The binder covers a largely nonpolar patch on a Pseudomonas SMI1/KNR4 family protein, formed by a target helix, the loop leading into it and nearby strands, with charged side chains around the rim. The binder is a helical miniprotein of 67 residues that presents its second and third helices to this surface. Structures and outcomes alike are computed, with each effect coming from a comparison of predicted interfaces rather than from measurement.

Target sequence: MKIRMLIERGVFRFFNQQLLIQSAIMNNRDELLSKIEILQKQVRLPLFPGATPLEIERLLLISKRRLGICPPIDYLEFLKIHDGLTVEGIFFYSTTLLADAPEEKGLSFILMNVAHRELEWKSDYIFLGDDDLDVFIFNTKSLKYEVRDKQSLDNLFEDFDSFSKLLDHILQRIEDRI

Starting binder: MEKKISKEEFKKIAEKKLKEAFGDPKIREEALKKVMKLVEEFGVSSYVARKLLKVVIWITRAAKARQ

In silico complex, binder last:
Amino acid sequence: MKIRMLIERGVFRFFNQQLLIQSAIMNNRDELLSKIEILQKQVRLPLFPGATPLEIERLLLISKRRLGICPPIDYLEFLKIHDGLTVEGIFFYSTTLLADAPEEKGLSFILMNVAHRELEWKSDYIFLGDDDLDVFIFNTKSLKYEVRDKQSLDNLFEDFDSFSKLLDHILQRIEDRI
Amino acid sequence: MEKKISKEEFKKIAEKKLKEAFGDPKIREEALKKVMKLVEEFGVSSYVARKLLKVVIWITRAAKARQ
Repeated sequence: MKIRMLIERGVFRFFNQQLLIQSAIMNNRDELLSKIEILQKQVRLPLFPGATPLEIERLLLISKRRLGICPPIDYLEFLKIHDGLTVEGIFFYSTTLLADAPEEKGLSFILMNVAHRELEWKSDYIFLGDDDLDVFIFNTKSLKYEVRDKQSLDNLFEDFDSFSKLLDHILQRIEDRI
Repeated sequence: MEKKISKEEFKKIAEKKLKEAFGDPKIREEALKKVMKLVEEFGVSSYVARKLLKVVIWITRAAKARQ
């Protein structure tokens, strides 16, 4: 095997890996959009507009300055499609900063995470949503999306490798309540 | 849309809910201080203020359980 062939194998493998990564990103987005459209049809609620680039940029800036955190990439992709979620007592937080307009657009990600950090010791959790019994988080230590008990945050119920899988789990809860 | 709630009216609601949630007046005072700070800082609606109060209560319970 000549060294030139080994280099060409390396380039070919790298190119194929980049194609697989790109395909996975596109599939995840299409999957999220389909799930949201199905949900909104079932509950007969209007879609939330996706967050604009300015809203995402502002969320990132305030998250860094006020909270010292970076929202996870998969969650940001959800916000670009549908900026938050509020259905049947289930909440995913949004980019909104308007405290007076949350009922149909979702609760503010910034406000909810500020509330958590004002009331507990420093946490490795980024709070993404909640329902009556549980919180939905991104754990910065495990790099997993998690469902935890509100009454005892040390109780882990489920974890997921992606926001899409967390969303699937929570959408099943909404369907069970309808 | 729900109207903005007066701080005095919300404080009474919060005091009642915190008394129901916690027996220790020190815990109630600290939780009340935190929720009133958030309500004042962000100028929230009645709906959001009530959600914040629920959040403060369950965070406070979670924090105590870790001790």

Each variant makes one substitution in the binder and is compared with the template, the best design up to that point.

A62H, in helix 3, performs about the same as the starting design in silico. Alanine only grazes target K150 and Q151, whereas histidine lies against both, reaches target W121 and S152, and hydrogen-bonds to the K150 backbone. Binder L52 meanwhile loses target M112, which may offset the gain. The template is unchanged.

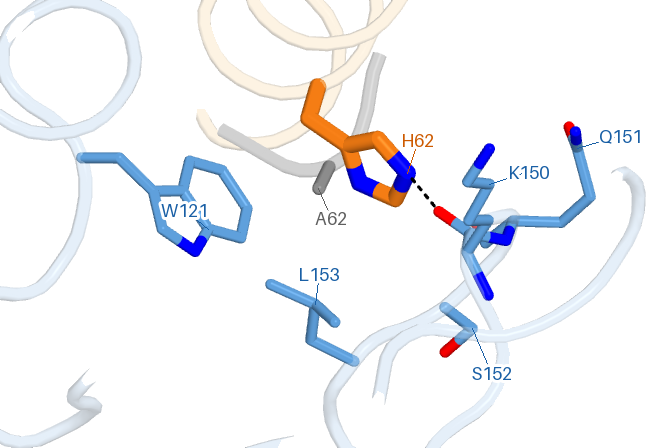
A62H beside target W121, K150, Q151 and S152, with the old side chain in gray, the new one in orange and target residues in blue. Throughout, dashed lines are the polar contacts of just the one model drawn; some don't hold up in repeat predictions, and the text doesn't count them.

K51N, also in helix 3, outperforms the template in silico. Lysine rests on target F91 and L107 and forms a salt bridge with target D130, but sits near the like charge of target K150. Asparagine contacts target L107 and L111 and hydrogen-bonds to the backbone of target S108. The binder shifts: its Y47 leaves target E103 for T96 and a hydrogen bond to the G106 backbone, its L38 gains target E118, and its L52 loses target L111 and M112. A short, neutral amide seems to allow a better fit against the target loop. K51N is carried forward.

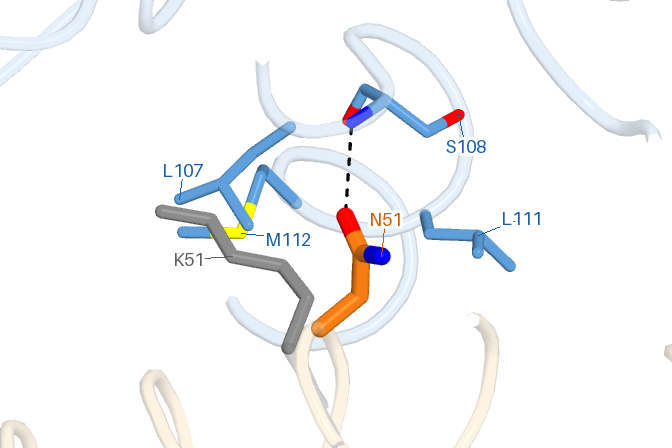
K51N near target L107, S108, L111 and M112, with the old binder laid onto the new pose.

S45I, in the loop before helix 3, is strongly disfavored by the calculation. Serine has no consistent target contact, yet with isoleucine the binder cannot be placed reliably. The contacts offer no explanation, though serine often caps the start of a helix, which an isoleucine side chain cannot do.

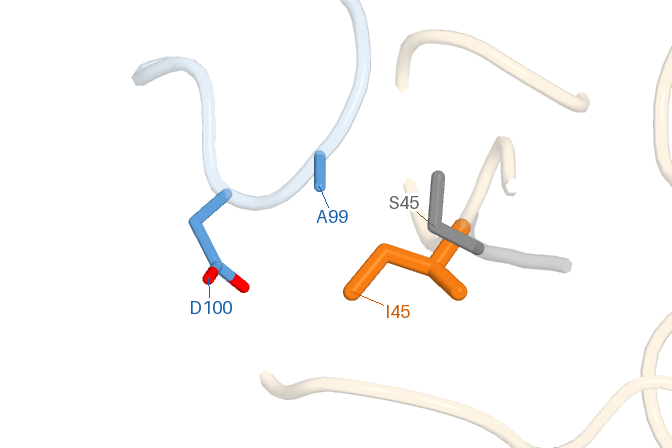
S45I with target A99 and D100.

With M1E, at the binder's N-terminus, the design underperforms by a wide margin in silico. Methionine brushes target P102, and glutamate makes no lasting contact. Binder Y47 swings back to target E103, giving up target T96 and S108, including its hydrogen bond to the S108 backbone. That rearrangement may account for the loss, but how position 1 causes it is unclear.

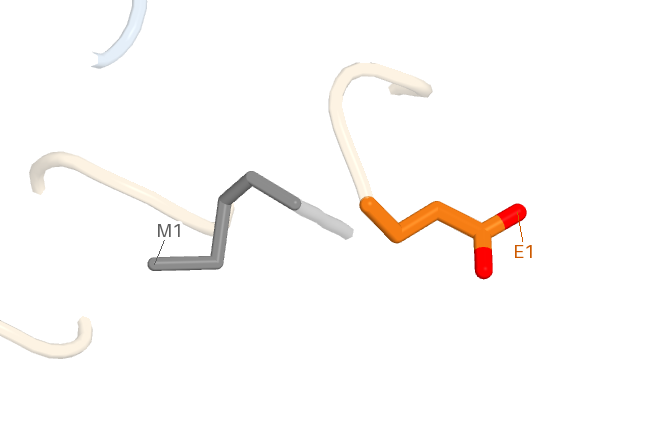
M1E, with the old binder laid onto the new pose and no target residue close enough to draw.

The calculation heavily disfavors F42A, in the loop after helix 2. Phenylalanine covers target L111 and V114, and with alanine no dependable complex is predicted. A methyl group is probably too small to shield this nonpolar face of the target helix.

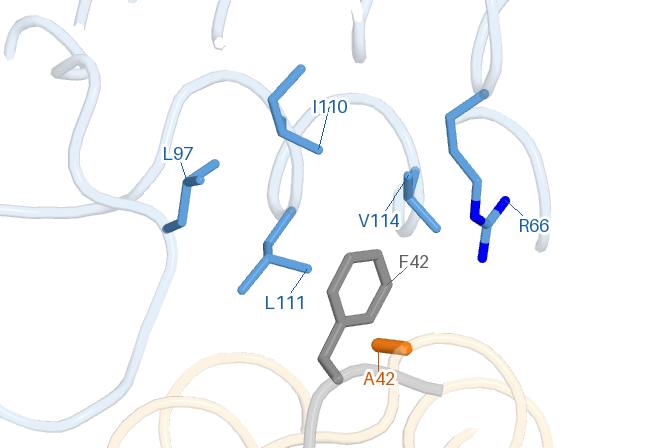
F42A with target R66, L97, I110, L111 and V114.

N51V underperforms sharply in silico. Valine keeps the contacts with target L107 and L111 but cannot hydrogen-bond to the S108 backbone. Binder L52 regains target L111, while binder Y47 loses target T96, S108 and L111. Since asparagine beats both lysine and valine, the site appears to reward a short side chain that can also bond to the backbone.

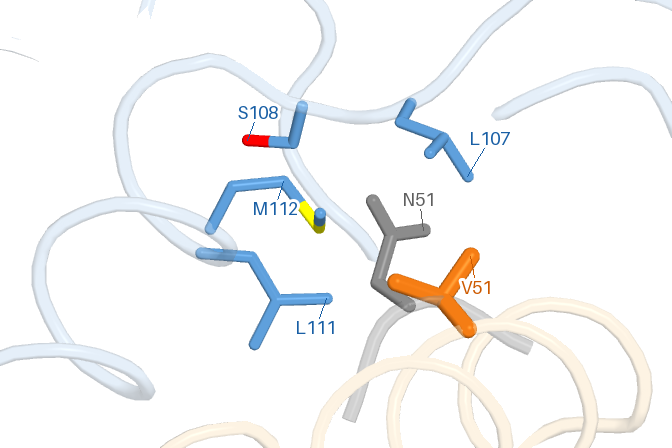
N51V with target L107, S108, L111 and M112.

R50Q, in helix 3, is disfavored by a large margin in the calculation. Arginine only skims target E103, G106 and L107, but the glutamine variant has no trustworthy placement. Attraction to the acidic E103 may matter, although such light contacts do not explain the size of the effect.

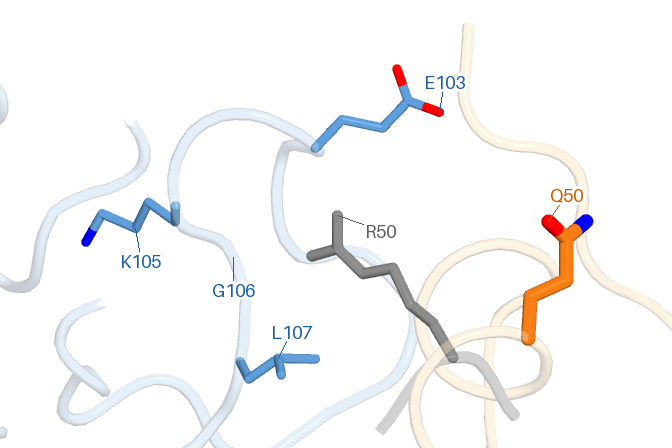
R50Q with target E103, K105, G106 and L107.

V48I, early in helix 3, falls far short of the template in silico. Valine makes glancing contact with target L111, whereas isoleucine leans on target L98 and A99. Binder Y47 loses target S108 and L111 and moves to target E103, which also forms a salt bridge with binder R50 and approaches the like charge of binder E2. The extra bulk plausibly pushes the tyrosine out of its seat.

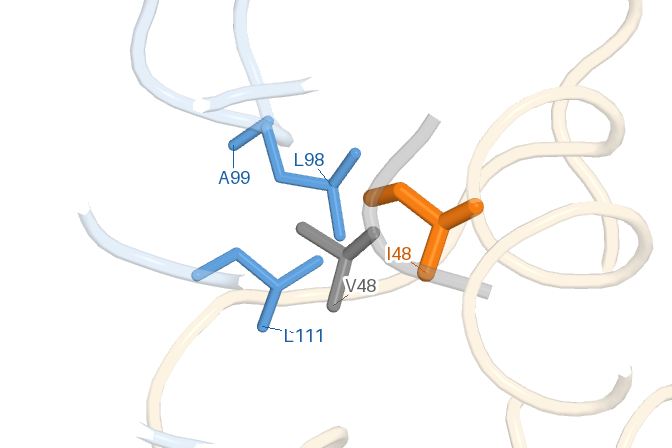
V48I with target L98, A99 and L111.

K34G, in helix 2, is strongly disfavored by the calculation. Lysine lies along target L119, which glycine hardly reaches. Binder Y47 again trades target T96 and S108 for E103, and the new contacts of binder R50 with target E103 and binder L52 with target L111 do not compensate. Lost packing and glycine's tendency to loosen helices could both contribute.

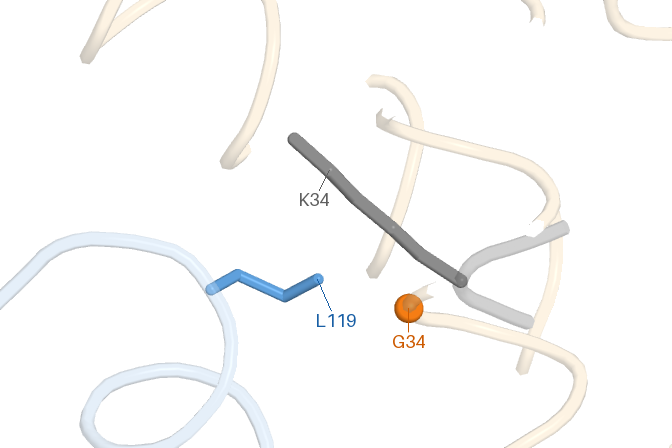
K34G with target L119.

In silico, Y47W in helix 3 underperforms greatly. Tyrosine nestles among target T96, A99, S108 and L111 and hydrogen-bonds to the backbones of target G106 and S108. Tryptophan contacts only target E103 and G106, with neither bond. Binder N51 loses target L111 and its own bond to S108, and binder K54 loses target F91, despite gains at binder V48, R50 and I59. The site seems to need tyrosine's narrower ring and hydroxyl.

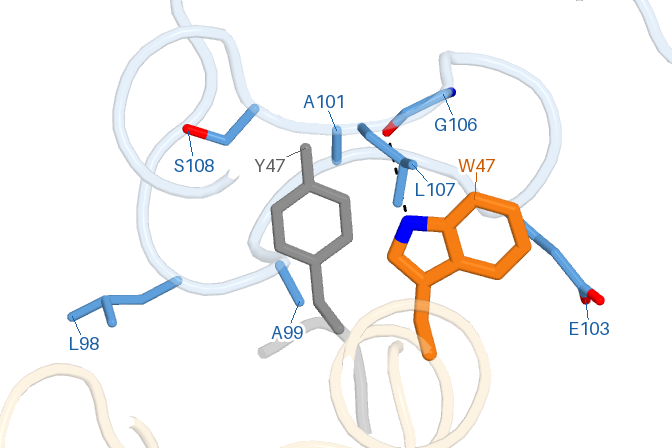
Y47W with target A99, E103, G106, L107 and S108.

K54F, midway along helix 3, is heavily disfavored by the calculation. Lysine contacts target F91, L107 and M112 and forms a salt bridge with target D130, close to the positive target K150. With phenylalanine the prediction settles on no reliable arrangement. The ring may be too large, or may leave D130 without a polar partner.

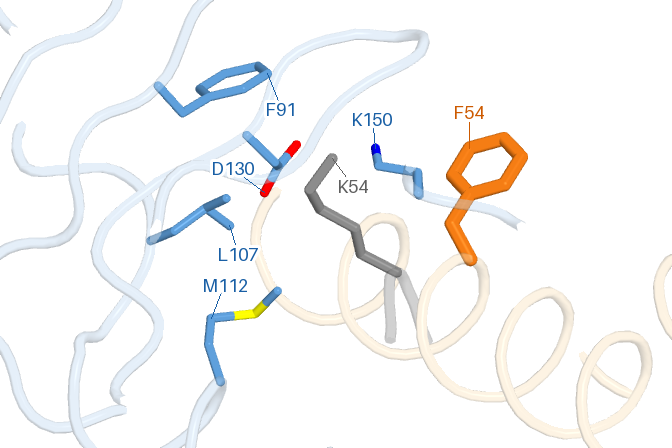
K54F with target F91, L107, M112, D130 and K150.

K54H outperforms the template in silico. Histidine retains lysine's contacts with target F91, L107 and M112, and both touches and hydrogen-bonds to target D130, while the like-charge pairing with target K150 disappears. It probably succeeds by supplying the polar partner that phenylalanine lacks without lysine's full charge. K54H joins K51N in the template.

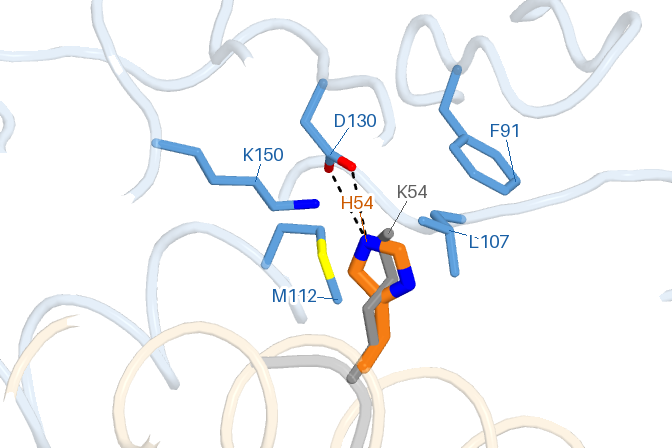
K54H with target F91, L107, M112, D130 and K150.

M1K makes no appreciable difference in the calculation. Neither methionine nor lysine holds a contact with the target, and the loss of target L97 and L98 by binder Y47, and of target G106 by binder R50, is tolerated. The contrast with M1E could reflect nearby acidic target residues, but the templates differ too. Methionine stays.

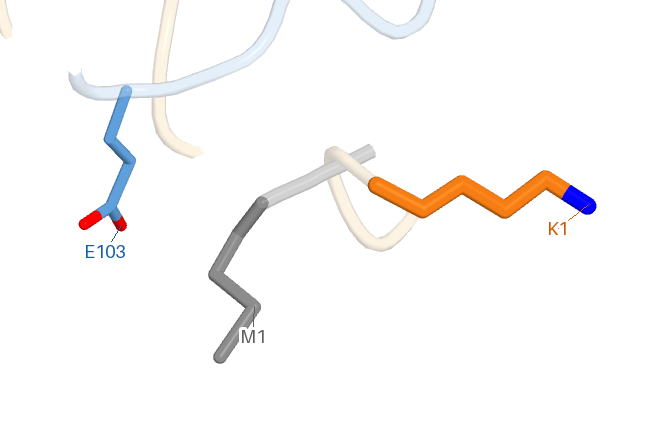
M1K with target E103.

The calculation favors E41N, in helix 2. Glutamate touches target R66 and forms a salt bridge with it, but also lies near the acidic target E118. Asparagine only brushes the two. Elsewhere, binder Y47 loses target L98 and binder R50 loses a hydrogen bond to the target G106 backbone. Relief of repulsion may outweigh these losses, as an exposed salt bridge is often worth little. E41N is carried forward.

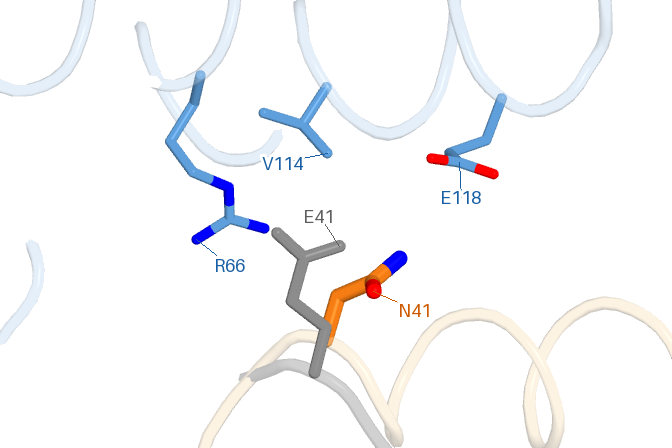
E41N with target R66, V114 and E118.

E2I, near the N-terminus, is neutral in silico. Glutamate lightly touches target A99 and D100, while isoleucine settles against D100 and binder Y47 recovers target L98. These peripheral gains apparently add little, and the substitution is not kept.

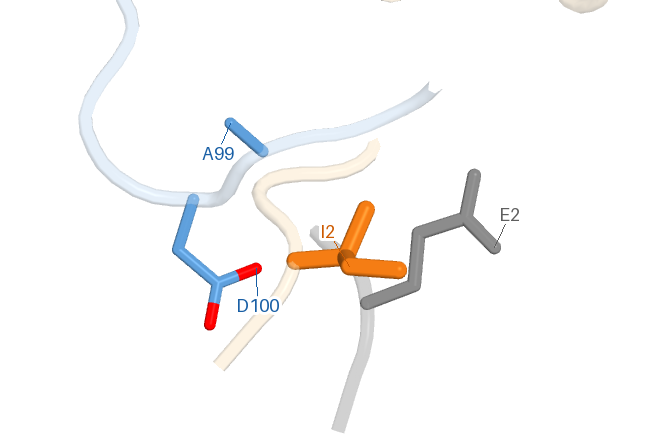
E2I with target A99 and D100.

A62H, now made on the template carrying K51N, K54H and E41N, underperforms in silico. Alanine already contacts target Q151, and histidine adds none of the partners it found earlier. Binder R66 also loses its hydrogen bond to the target Q151 backbone. The shifted binder may have less room here, which would explain why a once neutral substitution now carries a cost.

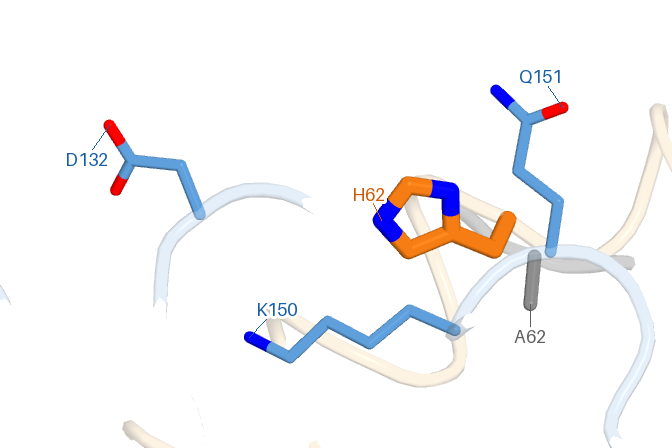
A62H with target D132, K150 and Q151.

The best design overall combines E41N, K51N and K54H. It far outperforms the starting design in silico, and its interface is predicted with confidence.

Final binder: MEKKISKEEFKKIAEKKLKEAFGDPKIREEALKKVMKLVENFGVSSYVARNLLHVVIWITRAAKARQ

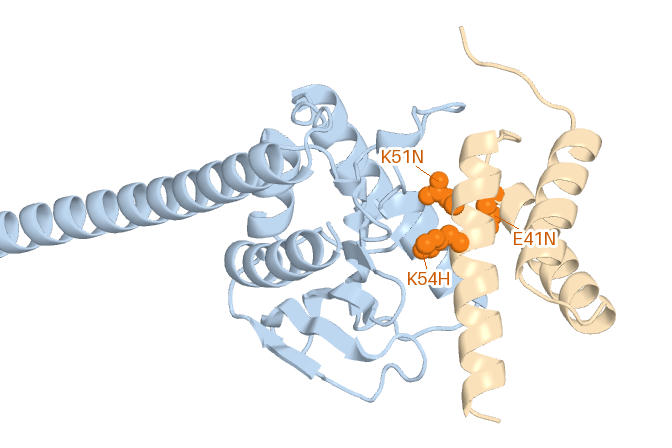
The final complex, with the target in pale blue, the binder in pale orange and the side chains that differ from the start as orange spheres.

For this target, the predictions favor a binder anchored on the loop around target G106 and S108, with tyrosine at binder position 47 and asparagine at 51 hydrogen-bonding to the backbone. Position 54 suits histidine, which fits against target F91, L107 and M112 while bonding to target D130. Position 42 needs a large nonpolar group over target L111 and V114, and position 34 a side chain long enough to reach target L119. Binder L38, V55, W58 and I59 extend the modelled packing along the target helix, with W58 also reaching target F127, V135 and K150, though none of these positions was varied.

At the rim, the predictions favor neutral residues where a salt bridge would bring a like charge with it, as at binder positions 41, 51 and 54. They also favor keeping binder S45, V48, R50 and A62, and avoiding glutamate at position 1. Extra bulk or a purely nonpolar replacement near the backbone hydrogen bonds is best avoided, as is any change that draws binder Y47 away from target S108 toward E103.